Client: How does an antibody grip a patch of lysine, arginine, threonine and serine, where most side chains are already content in water? The target is a bacterial Fis family transcriptional regulator.

Target sequence: MKSSNPQIGSAFDDYLEAEDLLTEANEIAIKRVIAWQLQQEITSKQMTKTSVAKAMGTSRAAVDRLLDPTNTSVTLNTLGKAASVLGKRIKIELVEG

Starting antibody Fv: VH: QVQLQQSGPELVRPGASVKMSCKASGYTLADDETHWVKQRPGQALEWIGMIDASDDKITLNQKFRGKATLNVDKSSNTAYMQLSSLTSEDSAVYYCARFDVDTDYWGQGTTLTVSS VL: DIQMTQSPASLSASVGETVTITCRASENIKNSLTWYQQKQGKSPQLLVYNAKNLAEGVPSRFSGSGSGTQFSLKINSLQPEDFGGYFCQHYSSTPYTFGGGTKLEVK

The two are predicted to dock like this:
Amino acid sequence: MKSSNPQIGSAFDDYLEAEDLLTEANEIAIKRVIAWQLQQEITSKQMTKTSVAKAMGTSRAAVDRLLDPTNTSVTLNTLGKAASVLGKRIKIELVEG
Amino acid sequence: QVQLQQSGPELVRPGASVKMSCKASGYTLADDETHWVKQRPGQALEWIGMIDASDDKITLNQKFRGKATLNVDKSSNTAYMQLSSLTSEDSAVYYCARFDVDTDYWGQGTTLTVSS
Amino acid sequence: DIQMTQSPASLSASVGETVTITCRASENIKNSLTWYQQKQGKSPQLLVYNAKNLAEGVPSRFSGSGSGTQFSLKINSLQPEDFGGYFCQHYSSTPYTFGGGTKLEVK
């Protein structure tokens, strides 16, 4: 096991950076799964992005953001509308960290 | 202001090909779907297909596979449809369209006459 | 492919009358239905989207109803500018088929 000889402030900064990167990686991973699932449902139902936007009552740009695996700024309301349009429901659980 | 300006009328012989254009203003075709629709005189509209230039996805009505080819020239903000092996059944008005949530934008139509 | 059966094919009415045009889908399309008006020699104009929602600028005498497989367009108190063609179209899945159309003529 390698040990580092950091100052206490430096070790704290390293910890914060690691936690930030881990948090971002988790958010991106979650969004990637949801975006992929939504895209699969759109394809299987032979829809277009515009027909999804029409059915949701939203813009094409909003659908593009929803399907962008790197855009983690989506609301539960938007996800719920998308799922409903596609005949699906969303299940969310808090699990042990 | 969103507008779709289509190319002028075409008179062609059977067996030929024709390429018609649909120039967009007020929005970027590269970020959207362009739909094409056929209407023979006194008949219902037929959906030909669409091209989504954002990911180059093309979806054609099976009836028009081998007949219609869809393209977008992003630099000129213009969509194109080519029709091949023309017959009298292809004589119609052809529309390009952009469908939005609560509004649609249609070109003025291109009249194609195929005569021997 | 989803088939759209529109009726009637032709309809004669007078200014001030109320008319109803119907479309039936061959399978459940939920609310994914659009109504268009088309004047002779012109491109289609959007009237109703999602079965019931009036498009911007459409007069309130127009209304859409229905869901699933049965849909109606109602025009209350016909005005001279309302005569022309009417079409439904679904956008549930490709291909996005149209109804056969209704020609609304002045009596």

Consultant: It has to replace that water with fitting partners. At the start, heavy-chain acids pair with target Lys49, Lys54 and Arg60, while light CDR3 lies against target Gln46, Thr48, Ser51 and Lys54. Numbering runs sequentially along each chain. All structures and binding verdicts here are computed, with no experiment behind them.

Client: The first trial swaps light tyrosine 91 to tryptophan, in CDR3. The tyrosine rests against target Ser51 and Lys54. What happens?

Consultant: The variant is expected to be a stronger binder and becomes the best design so far. Tryptophan keeps both contacts and reaches target Thr50, so its broader ring probably covers more of the helix.

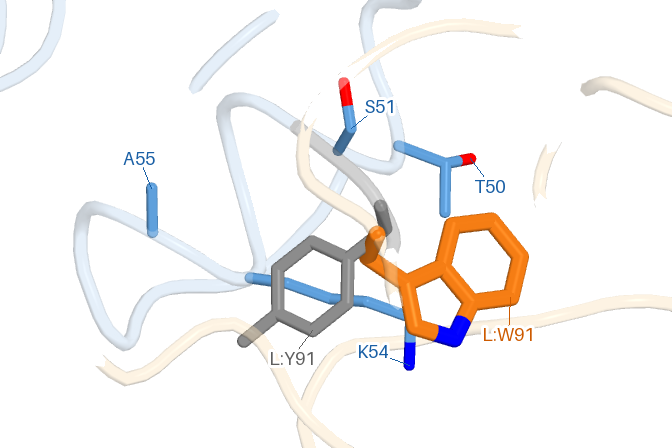
Light tyrosine 91 to tryptophan, with the old side chain gray, the new one orange, and target Thr50, Ser51, Lys54 and Ala55 blue. The close-ups each come from a single predicted structure, whose polar contacts are dashed; a bond that most other predictions lack is treated as absent in the text.

Client: What about heavy aspartate 32 to lysine, in CDR1? The aspartate only grazes target Arg60.

Consultant: That comes out behind in the prediction and is dropped. Lysine also grazes the arginine, and some packing is lost elsewhere. Repulsion between the positive charges is a plausible cause.

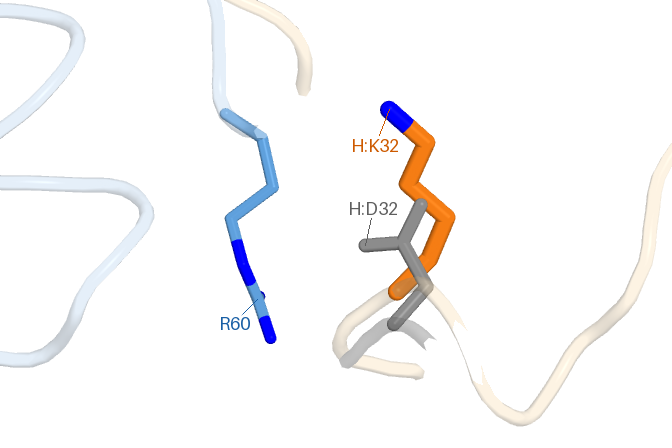
Heavy aspartate 32 to lysine, beside target Arg60.

Client: Next come heavy glutamate 33 to valine and light tryptophan 91 to phenylalanine. The CDR1 glutamate hydrogen-bonds to target Thr48, Thr50 and the backbone of Lys49 and Thr50, and salt-bridges Arg60. The tryptophan covers target Thr50, Ser51 and Lys54.

Consultant: A far weaker binder is expected, so neither stays. No reliable pose emerges. Valine cannot supply the glutamate's bonds, but this trial cannot divide the blame.

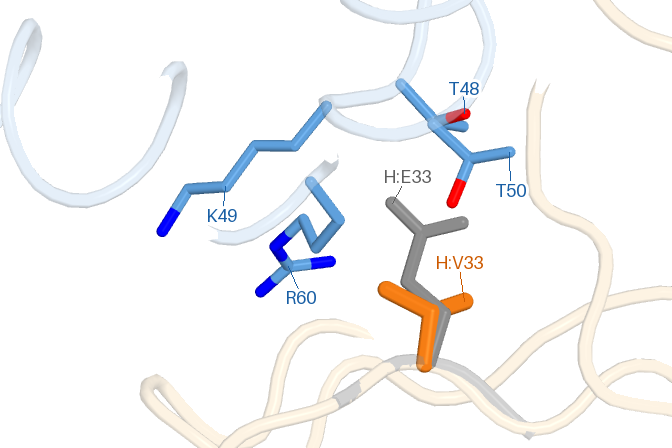
Heavy glutamate 33 to valine, laid onto the earlier design's pose, with target Thr48, Lys49, Thr50 and Arg60.

Client: And light threonine 94 to lysine? This CDR3 residue shares a backbone-to-backbone hydrogen bond with target Gln46.

Consultant: The prediction puts it behind, and threonine stays. Lysine keeps the bond and adds packing against target Gln46 and Thr48, so the contacts don't explain the loss. Its charge may be unwelcome there.

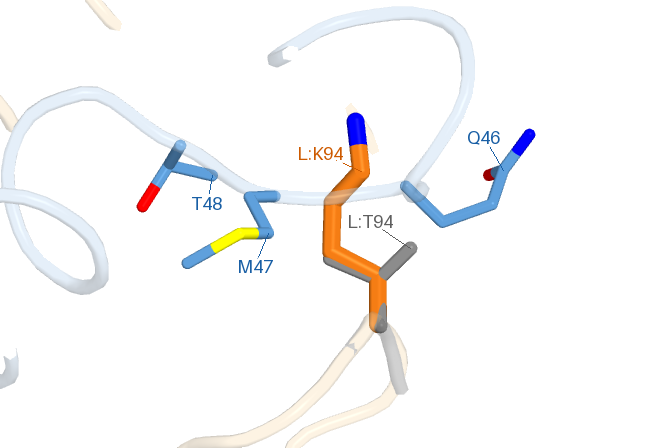
Light threonine 94 to lysine, with target Gln46, Met47 and Thr48.

Client: Take heavy glutamate 33 to isoleucine alone, replacing the partner of target Thr48, Lys49, Thr50 and Arg60.

Consultant: It falls far behind in the prediction and is discarded. The complex has no dependable pose, probably because a hydrocarbon leaves those polar groups unpartnered.

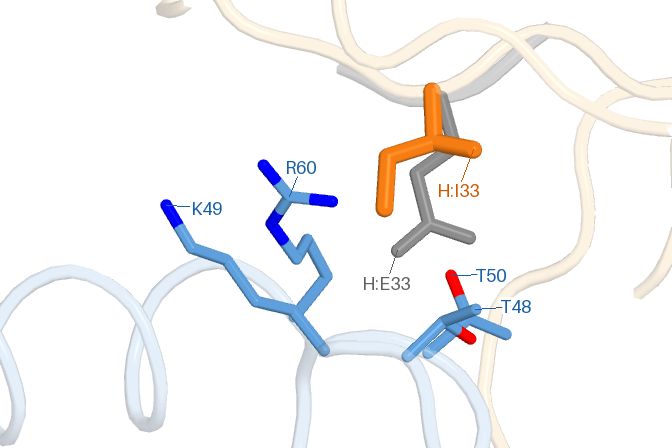
Heavy glutamate 33 to isoleucine, laid onto the earlier design's pose, with target Thr48, Lys49, Thr50 and Arg60.

Client: What does heavy glutamate 33 to asparagine do within that same network?

Consultant: This too is expected to be a much weaker binder, again without a trustworthy pose. Polarity alone seems insufficient: the site probably needs the reach or charge of glutamate, which stays.

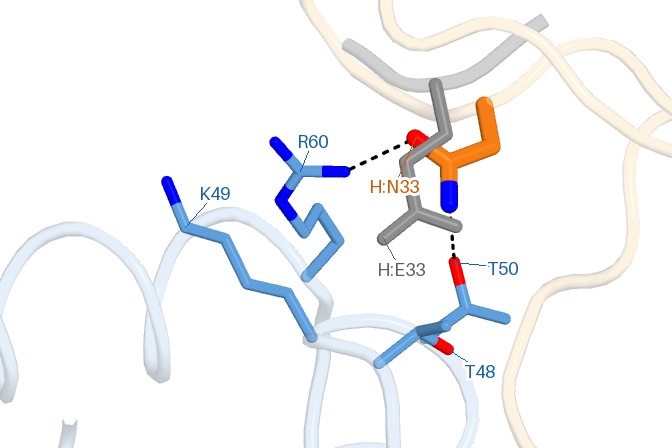
Heavy glutamate 33 to asparagine, with target Thr48, Lys49, Thr50 and Arg60.

Client: Now heavy aspartate 100 to serine, in CDR3. Its backbone hydrogen-bonds to target Lys54, and its side chain to the backbone of target Arg60.

Consultant: Serine comes out ahead in the prediction and is carried forward. Only the bond to target Lys54 remains, so the contacts don't account for the gain. Perhaps a small neutral group costs less to strip of water.

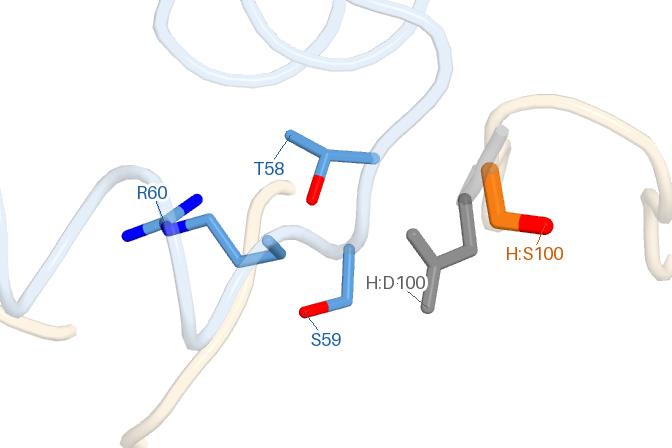
Heavy aspartate 100 to serine, with target Thr58, Ser59 and Arg60.

Client: How about light serine 32 to methionine? This CDR1 serine has no lasting contact with the target.

Consultant: Predicted binding is about level, so serine stays. Methionine lies against target Ser51, Lys54 and Ala55, but confining a flexible side chain may offset that packing.

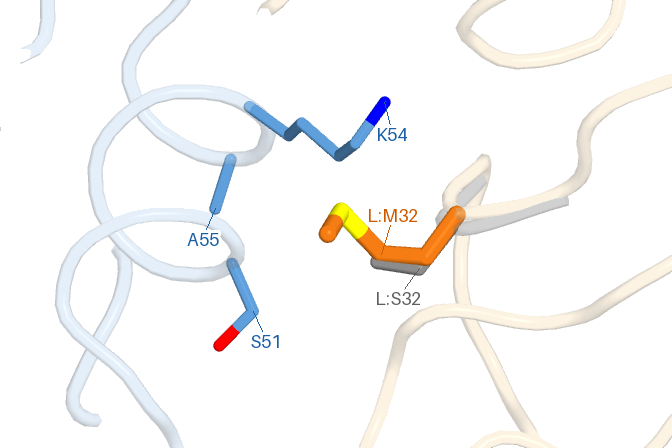
Light serine 32 to methionine, with target Ser51, Lys54 and Ala55.

Client: Consider heavy alanine 30 to threonine with light threonine 94 to glutamate. The CDR1 alanine makes no steady contact, while light Thr94 now bonds to target Gln46's backbone through both backbone and side chain.

Consultant: The pair lands far behind in the prediction and is dropped. Heavy Thr30 stays clear of the target. Light Glu94 leans on target Gln46 and keeps the backbone bond but loses the side-chain one. Its charge may be costly, though neither swap is isolated.

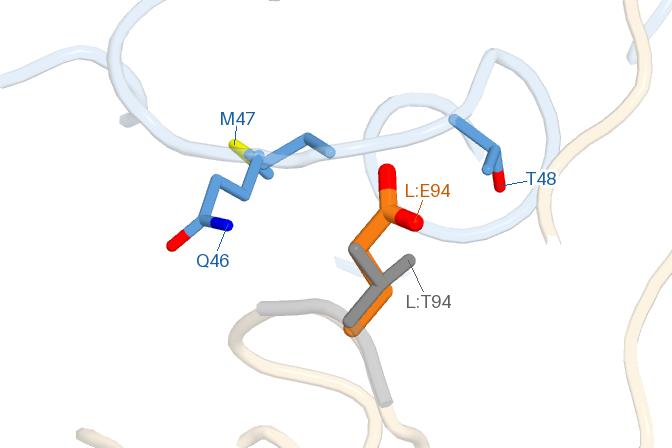
Light threonine 94 to glutamate, with target Gln46, Met47 and Thr48.

Client: And heavy alanine 30 to threonine with light tyrosine 96 to phenylalanine? The CDR3 tyrosine touches and hydrogen-bonds to target Thr48 and Ser51.

Consultant: A stronger binder is expected, and both swaps join the best design so far. Phenylalanine keeps the packing without the bonds, and heavy Thr30 brushes target Arg60. Heavy Asp32 gains a bond to target Thr50 and packing against Arg60, while heavy Glu33 loses its salt bridge. The tyrosine's hydroxyl looks dispensable, but neither swap alone gets the credit. Since heavy Thr30 is tolerated here, light Glu94 is the likelier cause of the previous loss.

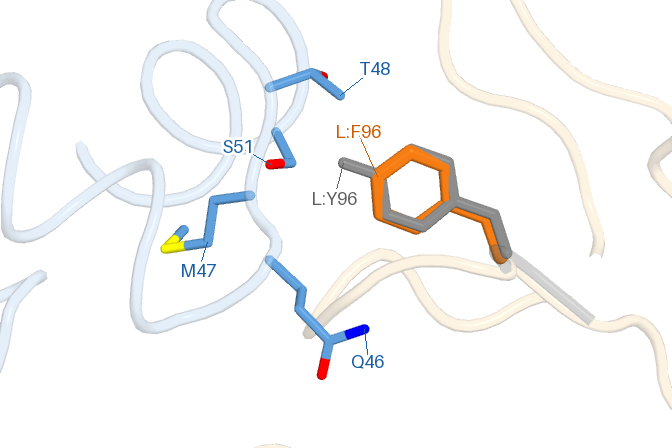
Light tyrosine 96 to phenylalanine, with target Gln46, Met47, Thr48 and Ser51.

Client: Next are heavy aspartate 32 to glutamate and light serine 92 to valine. The aspartate now bonds to target Thr50 and salt-bridges Arg60, and the CDR3 serine skims target Lys45 and Met47.

Consultant: The prediction hardly moves, and neither is kept. Glutamate rests against target Arg60 without either polar link, and valine skims target Met47 and Ser51. Keeping a negative charge nearby may matter more than those exact bonds.

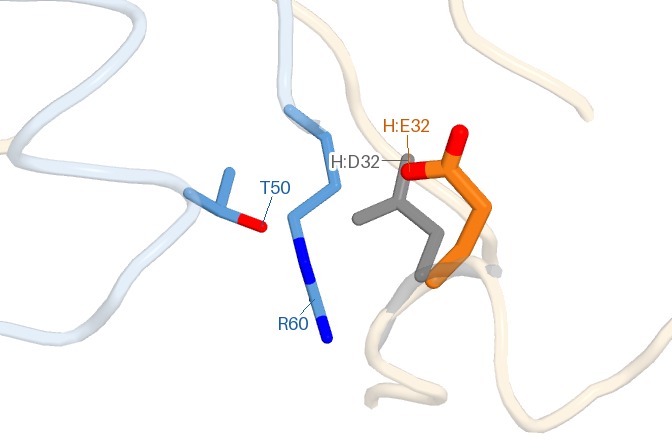
Heavy aspartate 32 to glutamate, with target Thr50 and Arg60.

Client: What of heavy phenylalanine 99 to glutamine with heavy serine 100 to tryptophan? The phenylalanine lightly touches target Thr50 and Lys54, and the serine's backbone bonds to that lysine.

Consultant: They are expected to make a far weaker binder and are set aside. Those contacts persist, but heavy Val101 loses its packing with target Gly57 and Thr58, as does light Trp91 with target Thr50. Added bulk or the missing phenyl ring may reshape heavy CDR3.

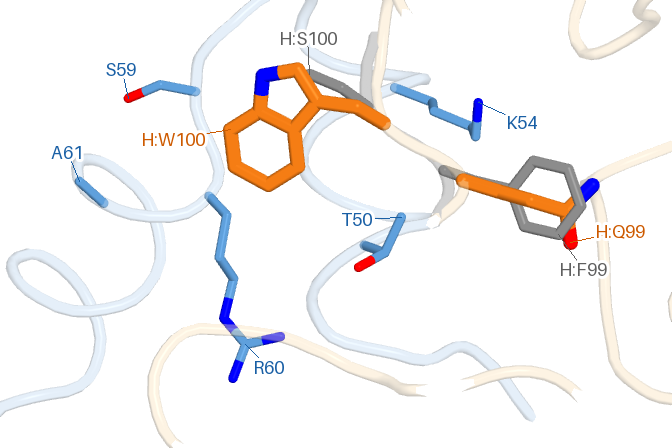
Heavy serine 100 to tryptophan and phenylalanine 99 to glutamine, with target Thr50, Lys54, Ser59, Arg60 and Ala61.

Client: Suppose light serine 32 to methionine accompanies light threonine 94 to valine. The serine has no steady partner, and the threonine bonds to target Gln46.

Consultant: It is roughly a tie in the prediction, so neither advances. Methionine meets target Ser51, Lys54 and Ala55, while valine keeps the backbone bond and rests on Gln46. Light position 94 seems to tolerate a compact, uncharged side chain better than a long, charged one.

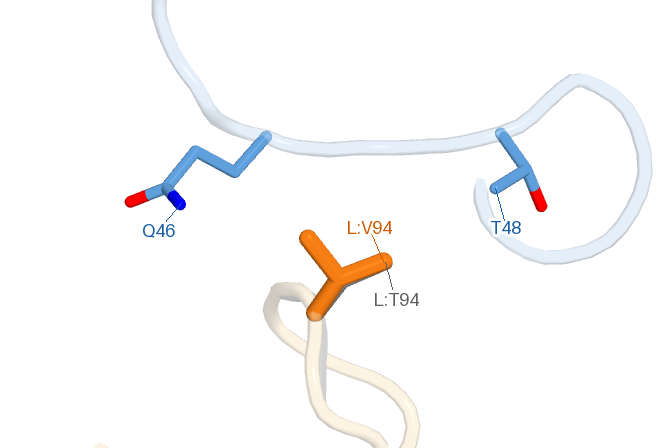
Light threonine 94 to valine, with target Gln46 and Thr48.

Client: And light serine 32 to methionine alone, replacing that unengaged serine in the best design so far?

Consultant: Expected binding is again about the same, and serine remains. Methionine makes the same contacts, which shows that touching more of the target need not help.

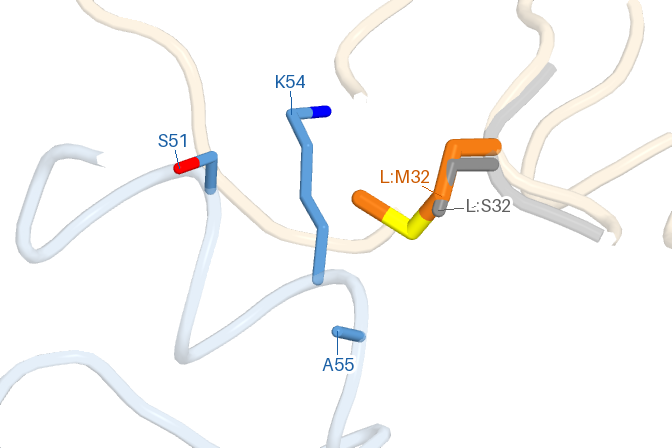
Light serine 32 to methionine, beside target Ser51, Lys54 and Ala55.

Client: How does heavy aspartate 104 to glutamate fare? This CDR3 aspartate, initially salt-bridged to target Lys54, now scarcely reaches it.

Consultant: It comes out about even in the prediction and isn't adopted. Despite its extra length, glutamate also only brushes the lysine.

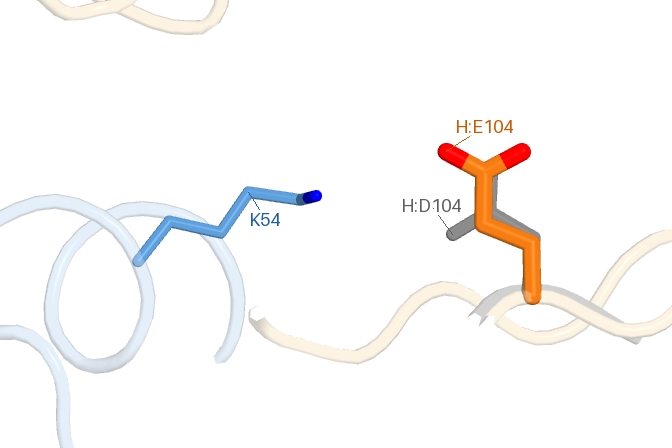
Heavy aspartate 104 to glutamate, with target Lys54.

Client: What about heavy aspartate 32 to glutamate by itself, given the aspartate's links to target Thr50 and Arg60?

Consultant: No real change is predicted, so aspartate stays. Glutamate keeps only the packing against target Arg60. Alongside the lysine result, this suggests that charge matters more than length here.

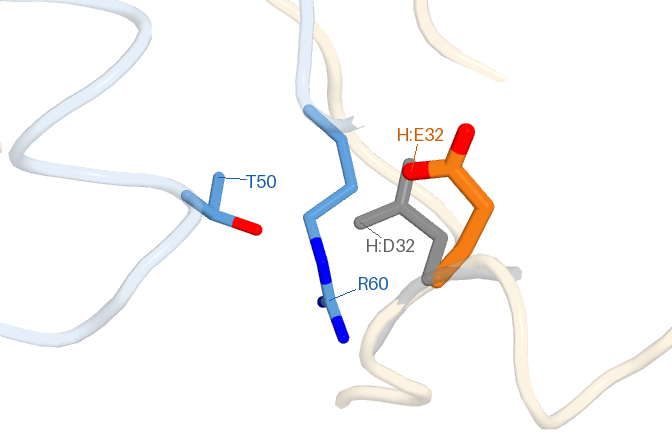
Heavy aspartate 32 to glutamate, beside target Thr50 and Arg60.

Client: And light serine 92 to valine by itself, where serine skims target Lys45 and Met47?

Consultant: The designs finish about level in the prediction, and serine is retained. Valine only grazes target Met47 and Ser51, so the position looks peripheral.

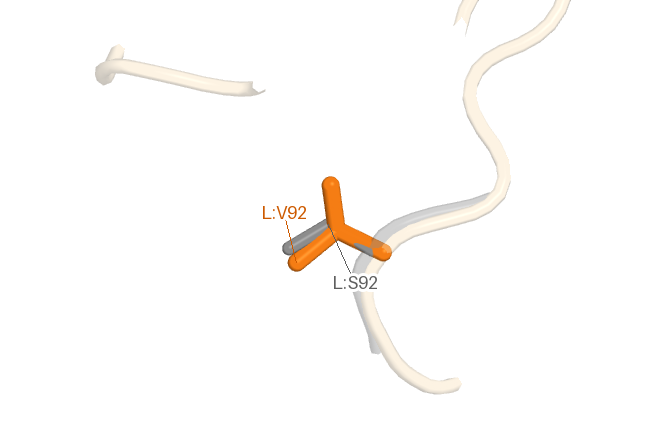
Light serine 92 to valine, with no target residue near enough to draw.

Client: Now light phenylalanine 96 to threonine. The ring sits against target Thr48 and Ser51.

Consultant: That is expected to be a far weaker binder and is rejected. Threonine makes no steady target contact, and heavy Asp32 loses its bond to target Thr50. Heavy Glu33 and Asp104 regain salt bridges, but these apparently cannot replace the ring's packing.

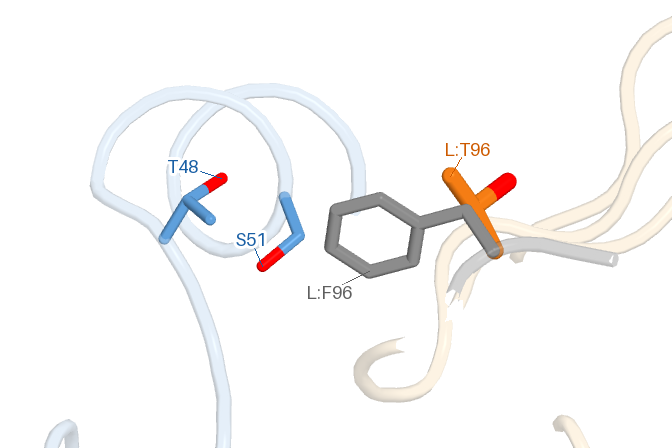
Light phenylalanine 96 to threonine, with target Thr48 and Ser51.

Client: Which design is best overall?

Consultant: It combines heavy alanine 30 to threonine, heavy aspartate 100 to serine, light tyrosine 91 to tryptophan and light tyrosine 96 to phenylalanine. It is expected to be a far stronger binder than the start, with a confidently modelled interface.

Final design: VH: QVQLQQSGPELVRPGASVKMSCKASGYTLTDDETHWVKQRPGQALEWIGMIDASDDKITLNQKFRGKATLNVDKSSNTAYMQLSSLTSEDSAVYYCARFSVDTDYWGQGTTLTVSS VL: DIQMTQSPASLSASVGETVTITCRASENIKNSLTWYQQKQGKSPQLLVYNAKNLAEGVPSRFSGSGSGTQFSLKINSLQPEDFGGYFCQHWSSTPFTFGGGTKLEVK

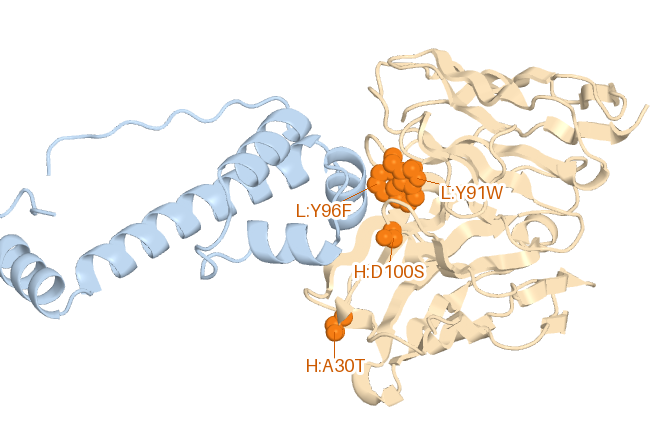
The whole final complex, with the target pale blue, the binder pale orange and side chains that differ from the start as orange spheres.

Client: So what does this target want from a binder?

Consultant: The predictions favor glutamate at heavy 33, bonding to target Thr48 through Thr50, with aromatic packing nearby: tryptophan at light 91 against target Thr50 and Lys54, and a ring at light 96 against target Thr48 and Ser51. They also favor an acid at heavy 32, a small neutral residue at heavy 100, and a compact, uncharged one at light 94. Heavy Asp52 and Asp55 pair with target Arg60 and Lys49, and heavy Val101 supplies packing, though no swap tests these.

The predictions argue against replacing heavy Glu33, removing the ring at light 96, placing lysine at heavy 32 or a charge at light 94, and combining glutamine and tryptophan at heavy 99 and 100.